Sequence variants of a minibinder against a VOC domain-containing protein

Target, a VOC domain-containing protein: MFYKSRVMLYAEDVLKISQFFIEQLGAETVETIELPQGDHSIVLRLSKEFELAIFPKAFVQRFSPEVLGPPPSIIFFTKEFEALYEKIETAGEMIENNGLLTFNFSDPEGNYFVIGKAGNL

Starting minibinder: NVSNFGPAVEEGRREFERAFRFAREGASSPEIRENWLEFLADAYAELERTARAGPSEATLARAERITSDVVTLVRAMLPPPN

The predicted pose of the binder on its target:
């Protein structure tokens, strides 16, 4: 079936968002796409089968404005839950819902995401 | 491996033909279509300059990157033709 997922995130400042995910979530750059006028898109790997492709909003407005919309809602499940809680500067309060421990965080542009604790280790 | 240069250029030409078709038939407005056609024309000119430079590790890598970028952008941003 599927072996990899790639989610698009649209940002005002691609480098700033990319650095946040690299430095605070341990993402790795796996691709850089050159765009017109010196812009570029950066593709990050966050896990073996998950990538985040970060595109400039200005490029998307110019070439495919219909895909702009609310940022994706993503939960990242991890065995590194406590370490990430301490590392991510924007981590919110831990909460438990239906036996799942989570916290949210925001990127530098105010997009919110969730970290979930792996229940089976 | 520079032996893949000819095939890489040929694959690039096919992907650009497809990308031009997607832009002409699938763009959401005449203005968006023109933006795509302008971008694709510039990128395609670079592929052809790479082809004329002849096989080397650098030109092989450049041809593969140009093609990969076009495929990625078209698949992420343009609908397939009707």
């Amino acid at each position: 079936m599927f072996y990899k997922s790639r989610v698009m995130l649209y940002a005002e400042d691609v480098l700033k968002i990319s650095q946040f995910f690299i430095e605070q979530l341990g993402a790795e750059t796996v691709e850089t796409i050159e765009l017109p006028q010196g812009d570029h898109s950066i593709v990050l790997r966050l896990s073996k089968e998950f990538e985040l492709a970060i595109f400039p909003k200005a490029f998307v407005q110019r070439f495919s404005p219909e895909v702009l919309g609310p940022p994706p809602s993503i939960i990242f499940f991890t065995k590194e839950f406590e370490a990430l809680y301490e590392k991510i500067e924007t981590a919110g309060e831990m909460i438990e819902n239906n036996g799942l421990l989570t916290f949210n965080f925001s990127d530098p542009e105010g997009n919110y995401f969730v970290i979930g604790k792996a229940g089976n280790l | 491996n520079v032996s893949n240069f000819g095939p890489a250029v040929e694959e690039g030409r096919r992907e650009f033909e497809r990308a031009f078709r997607f832009a002409r038939e699938g763009a959401s407005s005449p203005e968006i279509r023109e933006n795509w056609l302008e971008f694709l024309a510039d990128a395609y000119a670079e592929l052809e300059r790479t082809a004329r430079a002849g096989p080397s590790e650098a030109t092989l890598a450049r041809a593969e990157r140009i093609t990969s970028d076009v495929v990625t952008l078209v698949r992420a941003m343009l609908p397939p033709p009707n």

All structures and effects described here were predicted computationally, and none was measured in an experiment.

1. The first variant was I32R+D69N. Binder Ile32 had rested on target Phe63 and Pro65, while binder Asp69 lay near target Glu31, touched Ile33 and hydrogen-bonded to the Glu34 backbone. Predicted binding was reduced, and the start remained the working design. The complex could not be modelled reliably. A charge on a nonpolar patch may have been costly, but neither swap was isolated.

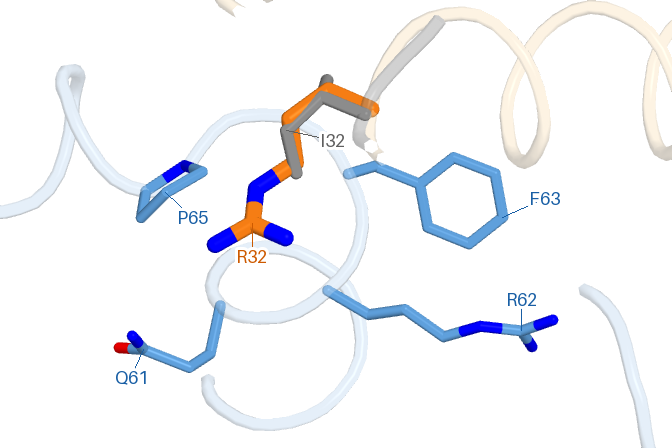
I32R, with the old side chain in gray, the new one in orange, and target Gln61, Arg62, Phe63 and Pro65 in blue. Here and below, any dashes link polar atoms that lie close in one sampled model; the text counts only contacts that most of the models share.

2. S28T+D69P changed binder Asp69 along with loop residue Ser28, which hydrogen-bonded to target Glu66. The pair was expected to reduce affinity, and no dependable binding mode emerged. Proline lacks the amide hydrogen that sustains a helix and may have distorted helix 3, although Thr28 could have contributed.

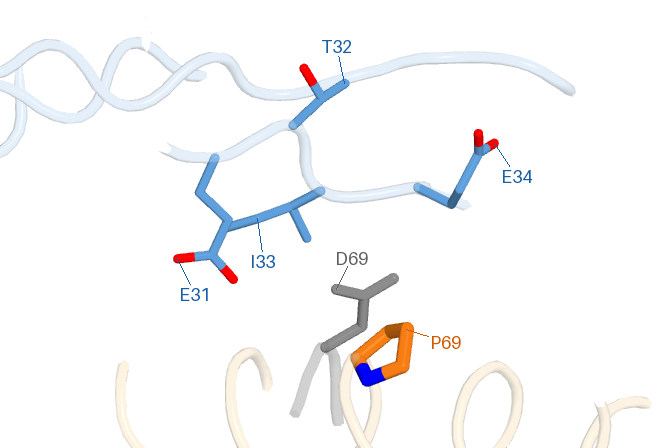
D69P beside target Glu31, Thr32, Ile33 and Glu34.

3. D69E lengthened the binder aspartate that bonded to the target Glu34 backbone. Predicted binding was reduced, and the binder's placement became uncertain. Because the charge was conserved, the position probably depended on side-chain length and geometry.

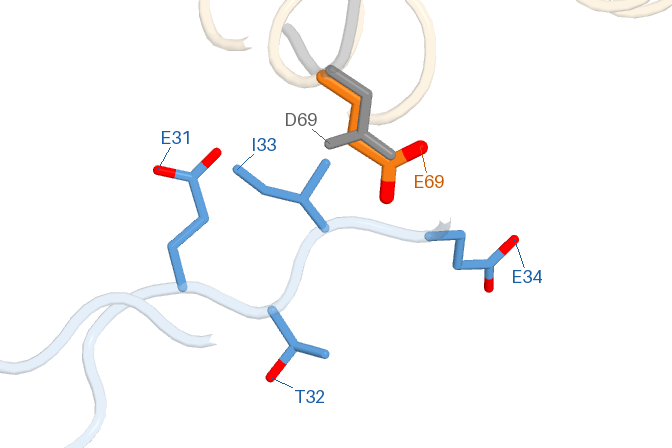
D69E with target Glu31, Thr32, Ile33 and Glu34.

4. R65K replaced a helix 3 arginine that lay against target Glu34 and formed a salt bridge with it. Predicted binding was greatly improved, and this variant became the working design. Binder Lys65 hydrogen-bonded to the backbone of target Thr32, while binder Arg62 took over the bridge to Glu34. The likely benefit was an added anchor on the target strand with the charge pairing preserved.

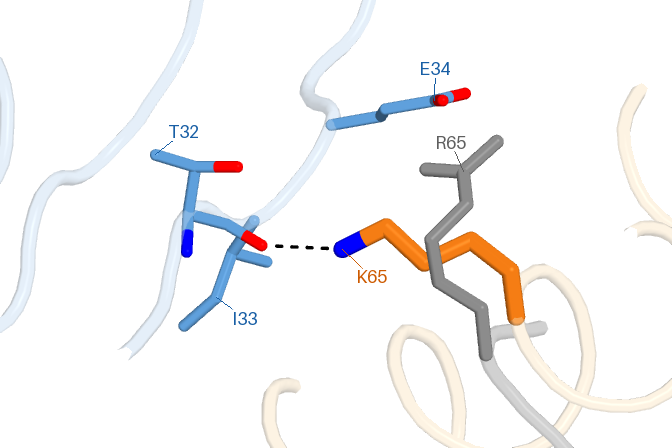
R65K beside target Thr32, Ile33 and Glu34.

5. A41G+M77F altered binder Ala41, in helix 2 without a persistent target contact, and Met77, in helix 3 against target Phe55, Phe59 and Ser64. The pair was expected to enhance affinity, and both swaps entered the working design. Phe77 kept those contacts and a backbone hydrogen bond to Ser64, and also reached target Tyr10, Val60 and Val67. Binder Ser28 lost its bond to target Glu66. The ring plausibly filled this largely nonpolar pocket better, although its effect was not separated from that of Gly41.

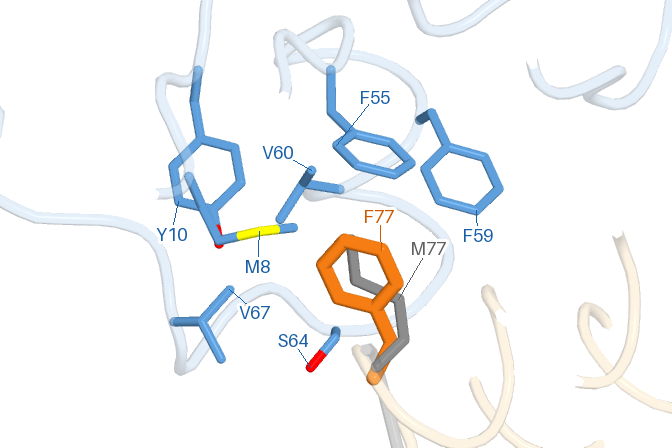
M77F among target Tyr10, Phe55, Phe59, Val60, Ser64 and Val67.

6. N35W+L73V changed binder Asn35, which touched target Phe63 and hydrogen-bonded to the target Arg62 backbone, and binder Leu73, which sat against target Ile33, Leu35, Phe55 and Phe59. Predicted binding was reduced. Trp35 leaned on target Arg62 and Phe63 without the hydrogen bond, and Val73 reached only Phe59. Either loss could have outweighed a contact gained between binder Thr72 and target Ile33.

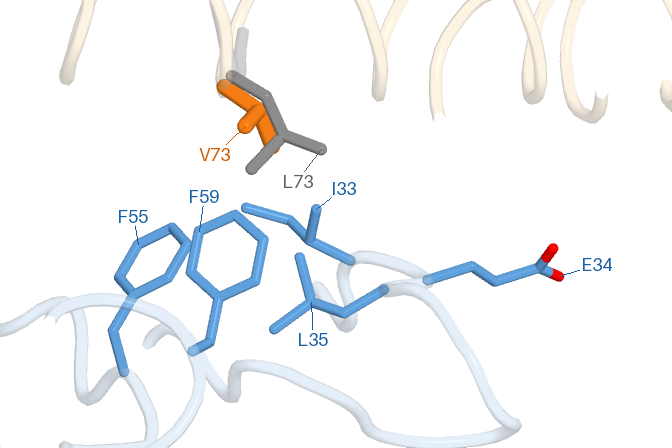
L73V with target Ile33, Leu35, Phe55 and Phe59.

7. L73F put a ring in place of the binder leucine that met target Ile33, Leu35, Phe55 and Phe59. A large reduction in predicted binding followed. Phe73 had the same partners, and binder Ser28 regained its bond to target Glu66, so the contacts did not explain the result. The site may have been poorly shaped for a larger, flat side chain.

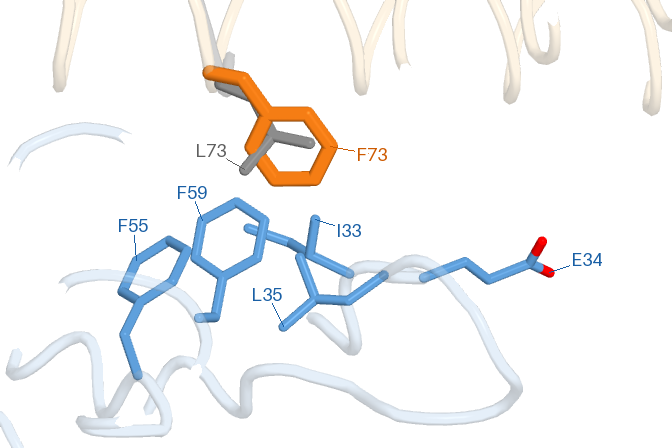
L73F among target Ile33, Leu35, Phe55 and Phe59.

8. F39R+R62E replaced binder Phe39, which lay on target Pro36 and Phe63, and binder Arg62, the salt-bridge partner of target Glu34. The swaps were expected to reduce affinity sharply, and no reliable complex was obtained. Arginine on a nonpolar surface and glutamate facing another acid were both plausible causes.

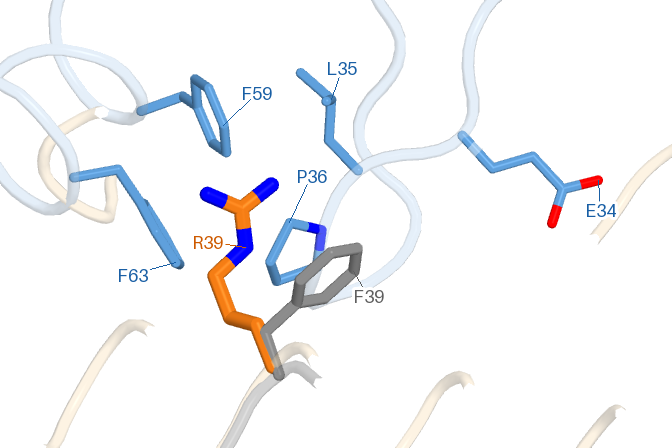
F39R, with the variant overlaid on the earlier design's pose, near target Glu34, Pro36, Phe59 and Phe63.

9. L73I+F77D changed both helix 3 residues in contact with target Phe55 and Phe59. Predicted binding was greatly reduced, and the binder could not be placed with confidence. Burying aspartate among aromatic rings would be costly, although the different branching of isoleucine may also have mattered.

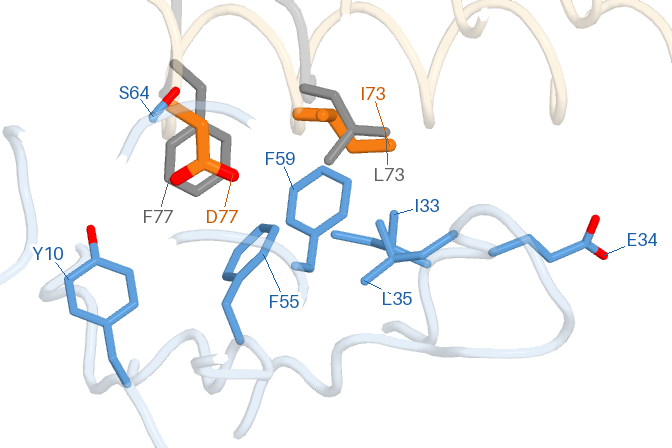
L73I+F77D with target Tyr10, Ile33, Leu35, Phe55, Phe59 and Ser64.

10. F77H exchanged the binder ring seated among target Tyr10, Phe55, Phe59, Val60, Ser64 and Val67. This swap was expected to reduce affinity substantially. His77 hydrogen-bonded to Tyr10, and binder Ser28 to target Glu66, but the contacts with Val60 and Val67 disappeared. The pocket appeared to favor nonpolar bulk over an added polar bond.

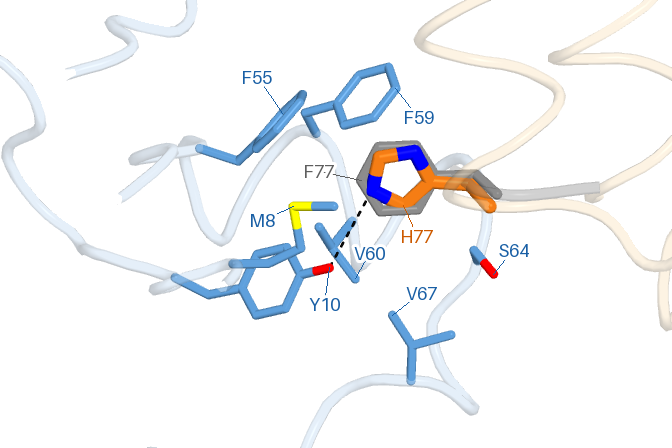
F77H among target Tyr10, Phe55, Phe59, Val60, Ser64 and Val67.

11. W36E replaced the helix 2 tryptophan that rested against target Phe63 and hydrogen-bonded to its backbone. Predicted binding was strongly reduced. Glu36 still touched Phe63 but made no hydrogen bond, and gains elsewhere, including a salt bridge from binder Glu38 to target Arg62, did not compensate. The indole probably mattered as both a broad surface and a hydrogen-bond donor.

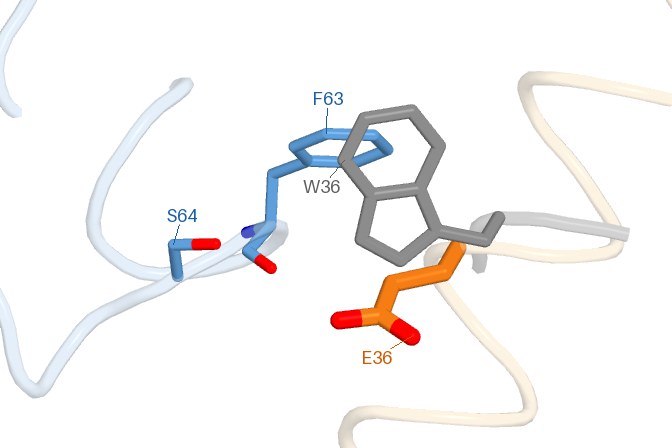
W36E beside target Phe63 and Ser64.

12. I32Y enlarged the helix 2 residue lying on target Phe63 and Pro65. The outcome was reduced predicted binding. Tyr32 retained both partners and added target Arg62, while binder Ser28 bonded to target Glu66. These contacts offered no explanation, though a compact aliphatic group may have suited the patch better.

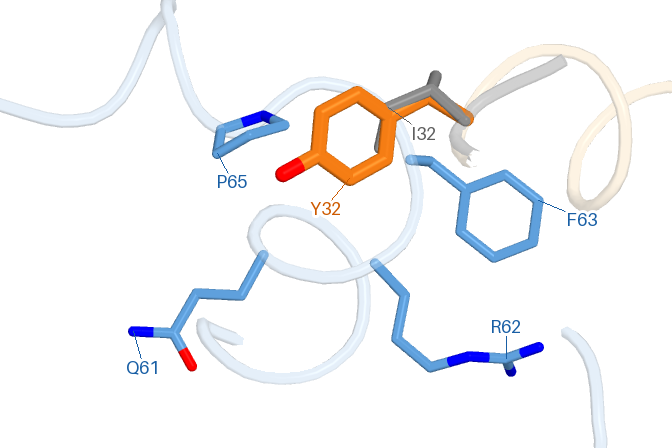
I32Y with target Gln61, Arg62, Phe63 and Pro65.

13. N35Q+T72A altered binder Asn35, bonded to the target Arg62 backbone, and binder Thr72, which only grazed target Arg6, Glu31 and Ile33. A large loss of affinity was predicted. Gln35 still hydrogen-bonded to target Arg62, though no longer to its backbone, and left target Phe63. Ala72 merely brushed target Glu34, and binder Phe77 lost its backbone bond to target Ser64. The longer amide may have fitted poorly, but it was not tested alone.

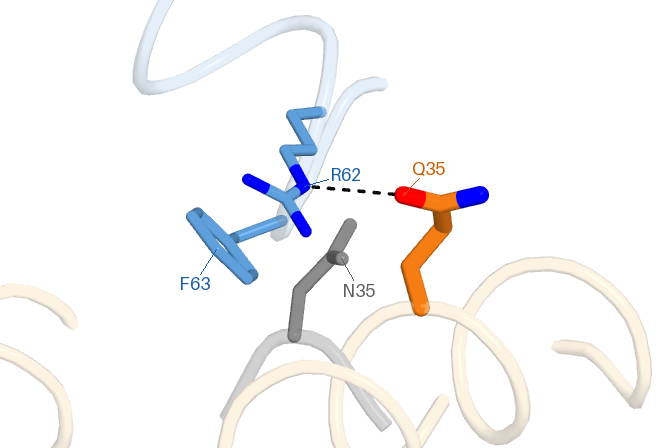
N35Q beside target Arg62 and Phe63.

14. N35Y+F39K changed two helix 2 neighbors of target Phe63, with Asn35 also bonding to target Arg62 and Phe39 also touching target Pro36. Predicted binding was greatly reduced, leaving no trustworthy arrangement to inspect. Loss of the short amide, a charge on the nonpolar patch, or both could have been responsible.

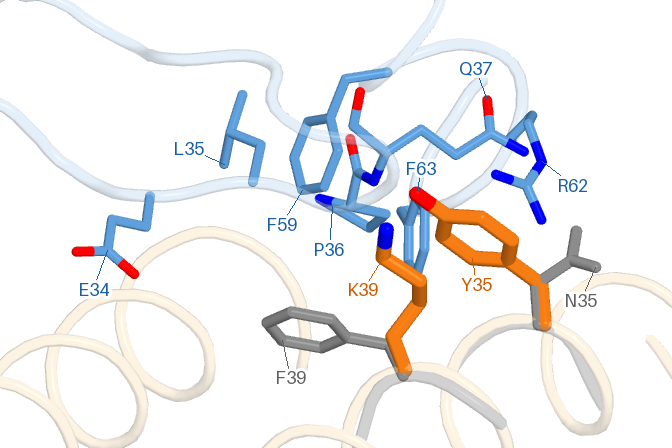
N35Y+F39K, with the variant overlaid on the earlier design's pose, near target Pro36, Gln37, Arg62 and Phe63.

15. N35I+W36I replaced the binder residues that hydrogen-bonded to the backbone of target Arg62 and Phe63. The pair was expected to reduce affinity severely. Both isoleucines touched Phe63 and Ile35 reached target Gln37, but neither bond survived and the binder shifted. Binder Ile32, Phe39 and Arg62 lost target Pro65, Phe63 and Glu34, respectively, while new contacts included a salt bridge from binder Lys65 to target Glu31. The original bonds may have held helix 2 in register.

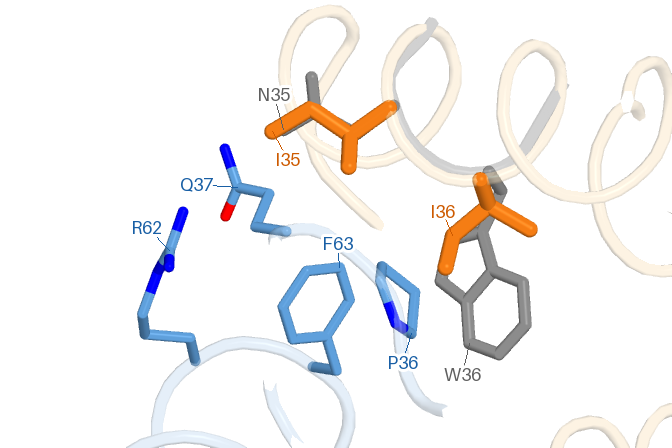
N35I+W36I, with the old binder overlaid on the new pose, near target Pro36, Gln37, Arg62 and Phe63.

16. F39L exchanged the binder ring on target Pro36 and Phe63 for an aliphatic group. Predicted binding was essentially unchanged, and the working design kept Phe39. Leu39 held both contacts and added target Phe59, suggesting that nonpolar character mattered more here than aromaticity.

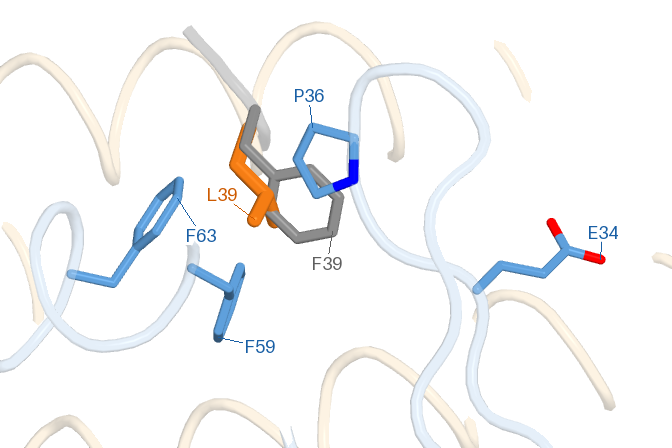
F39L with target Glu34, Pro36, Phe59 and Phe63.

17. T72R lengthened a helix 3 residue that had only marginal contact with target Arg6, Glu31 and Ile33. Expected affinity stayed about the same, and the swap was not retained. Arg72 formed a salt bridge with Glu31, which was no longer close to binder Asp69, but binder Glu46 now lay near target Glu34. The electrostatic gains and costs may have cancelled.

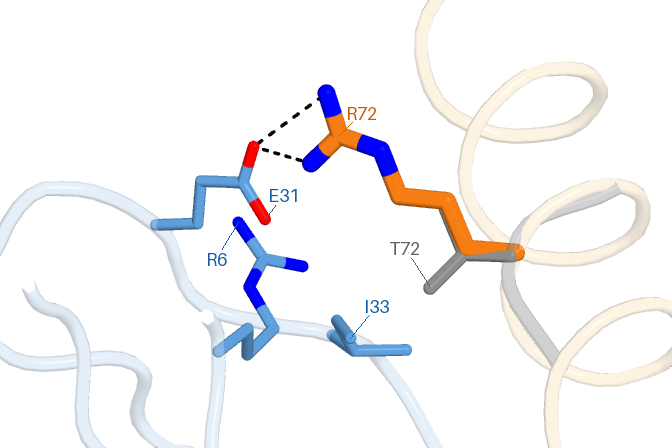
T72R beside target Arg6, Glu31 and Ile33.

18. S28T+L73Q changed binder Ser28, by now only skimming target Glu66, and binder Leu73, set against target Ile33, Leu35, Phe55 and Phe59. Predicted binding fell steeply. Thr28 remained peripheral, and Gln73 kept only Leu35. A polar amide in this hydrophobic cluster was a plausible cause, though the swaps were not separated.

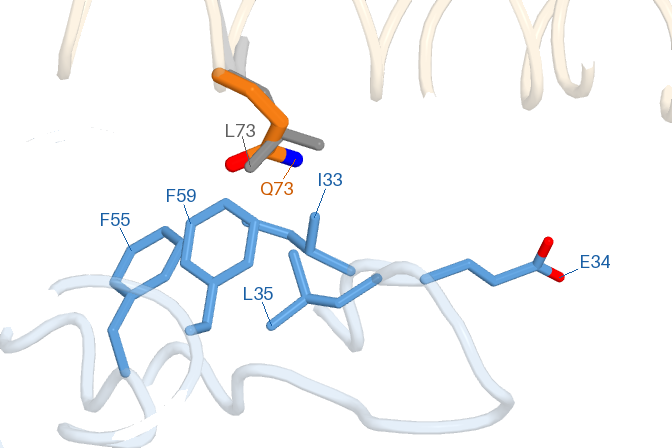
L73Q among target Ile33, Leu35, Phe55 and Phe59.

19. E17R+E64K reversed the charges of binder Glu17 in helix 1 and Glu64 in helix 3, neither in lasting contact with the target. Predicted binding was effectively unchanged, and the working design stood. The new side chains likewise found no stable partner, probably because both lay outside the interface.

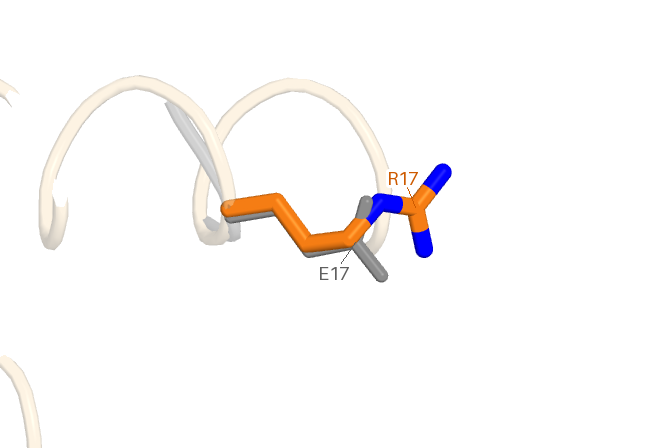
E17R, with no target residue near enough to be drawn.

The best design overall was A41G+R65K+M77F, with a confidently modelled interface and predicted binding greatly improved over the start.

Final sequence: NVSNFGPAVEEGRREFERAFRFAREGASSPEIRENWLEFLGDAYAELERTARAGPSEATLARAEKITSDVVTLVRAFLPPPN

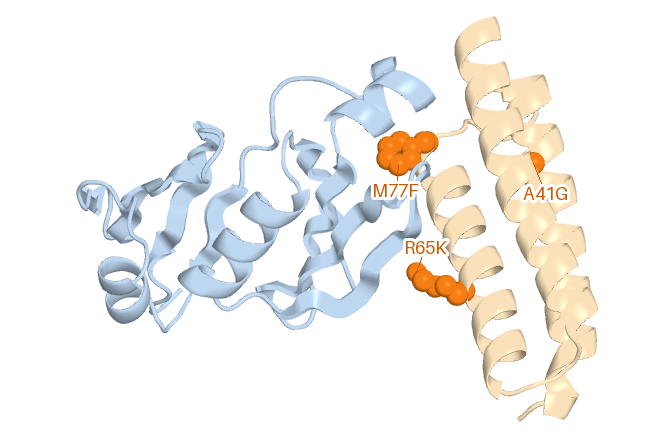
The final complex, with the target in pale blue, the binder in pale orange and side chains that differ from the start as orange spheres.

The predictions favored a hydrophobic center flanked by hydrogen bonds to the target backbone. On binder helix 3, this meant phenylalanine at 77 for the pocket lined by target Tyr10, Phe55, Phe59, Val60 and Val67, and leucine at 73. Along the target strand, they favored a short acid at binder 69 for the Glu34 backbone, lysine at 65 for the Thr32 backbone, and arginine at 62 for the Glu34 charge. Around target Phe63, the preferred helix 2 carried compact, nonpolar Ile32, the hydrogen-bonding Asn35 and Trp36, and either phenylalanine or leucine at 39.

The predictions disfavored variants that put charged or polar groups at the hydrophobic positions, enlarged binder residues 32, 69 or 73, or gave up the backbone bonds at 35 and 36, although position 35 was only ever changed alongside another. An added peripheral salt bridge and charge reversals away from the interface brought no clear predicted gain.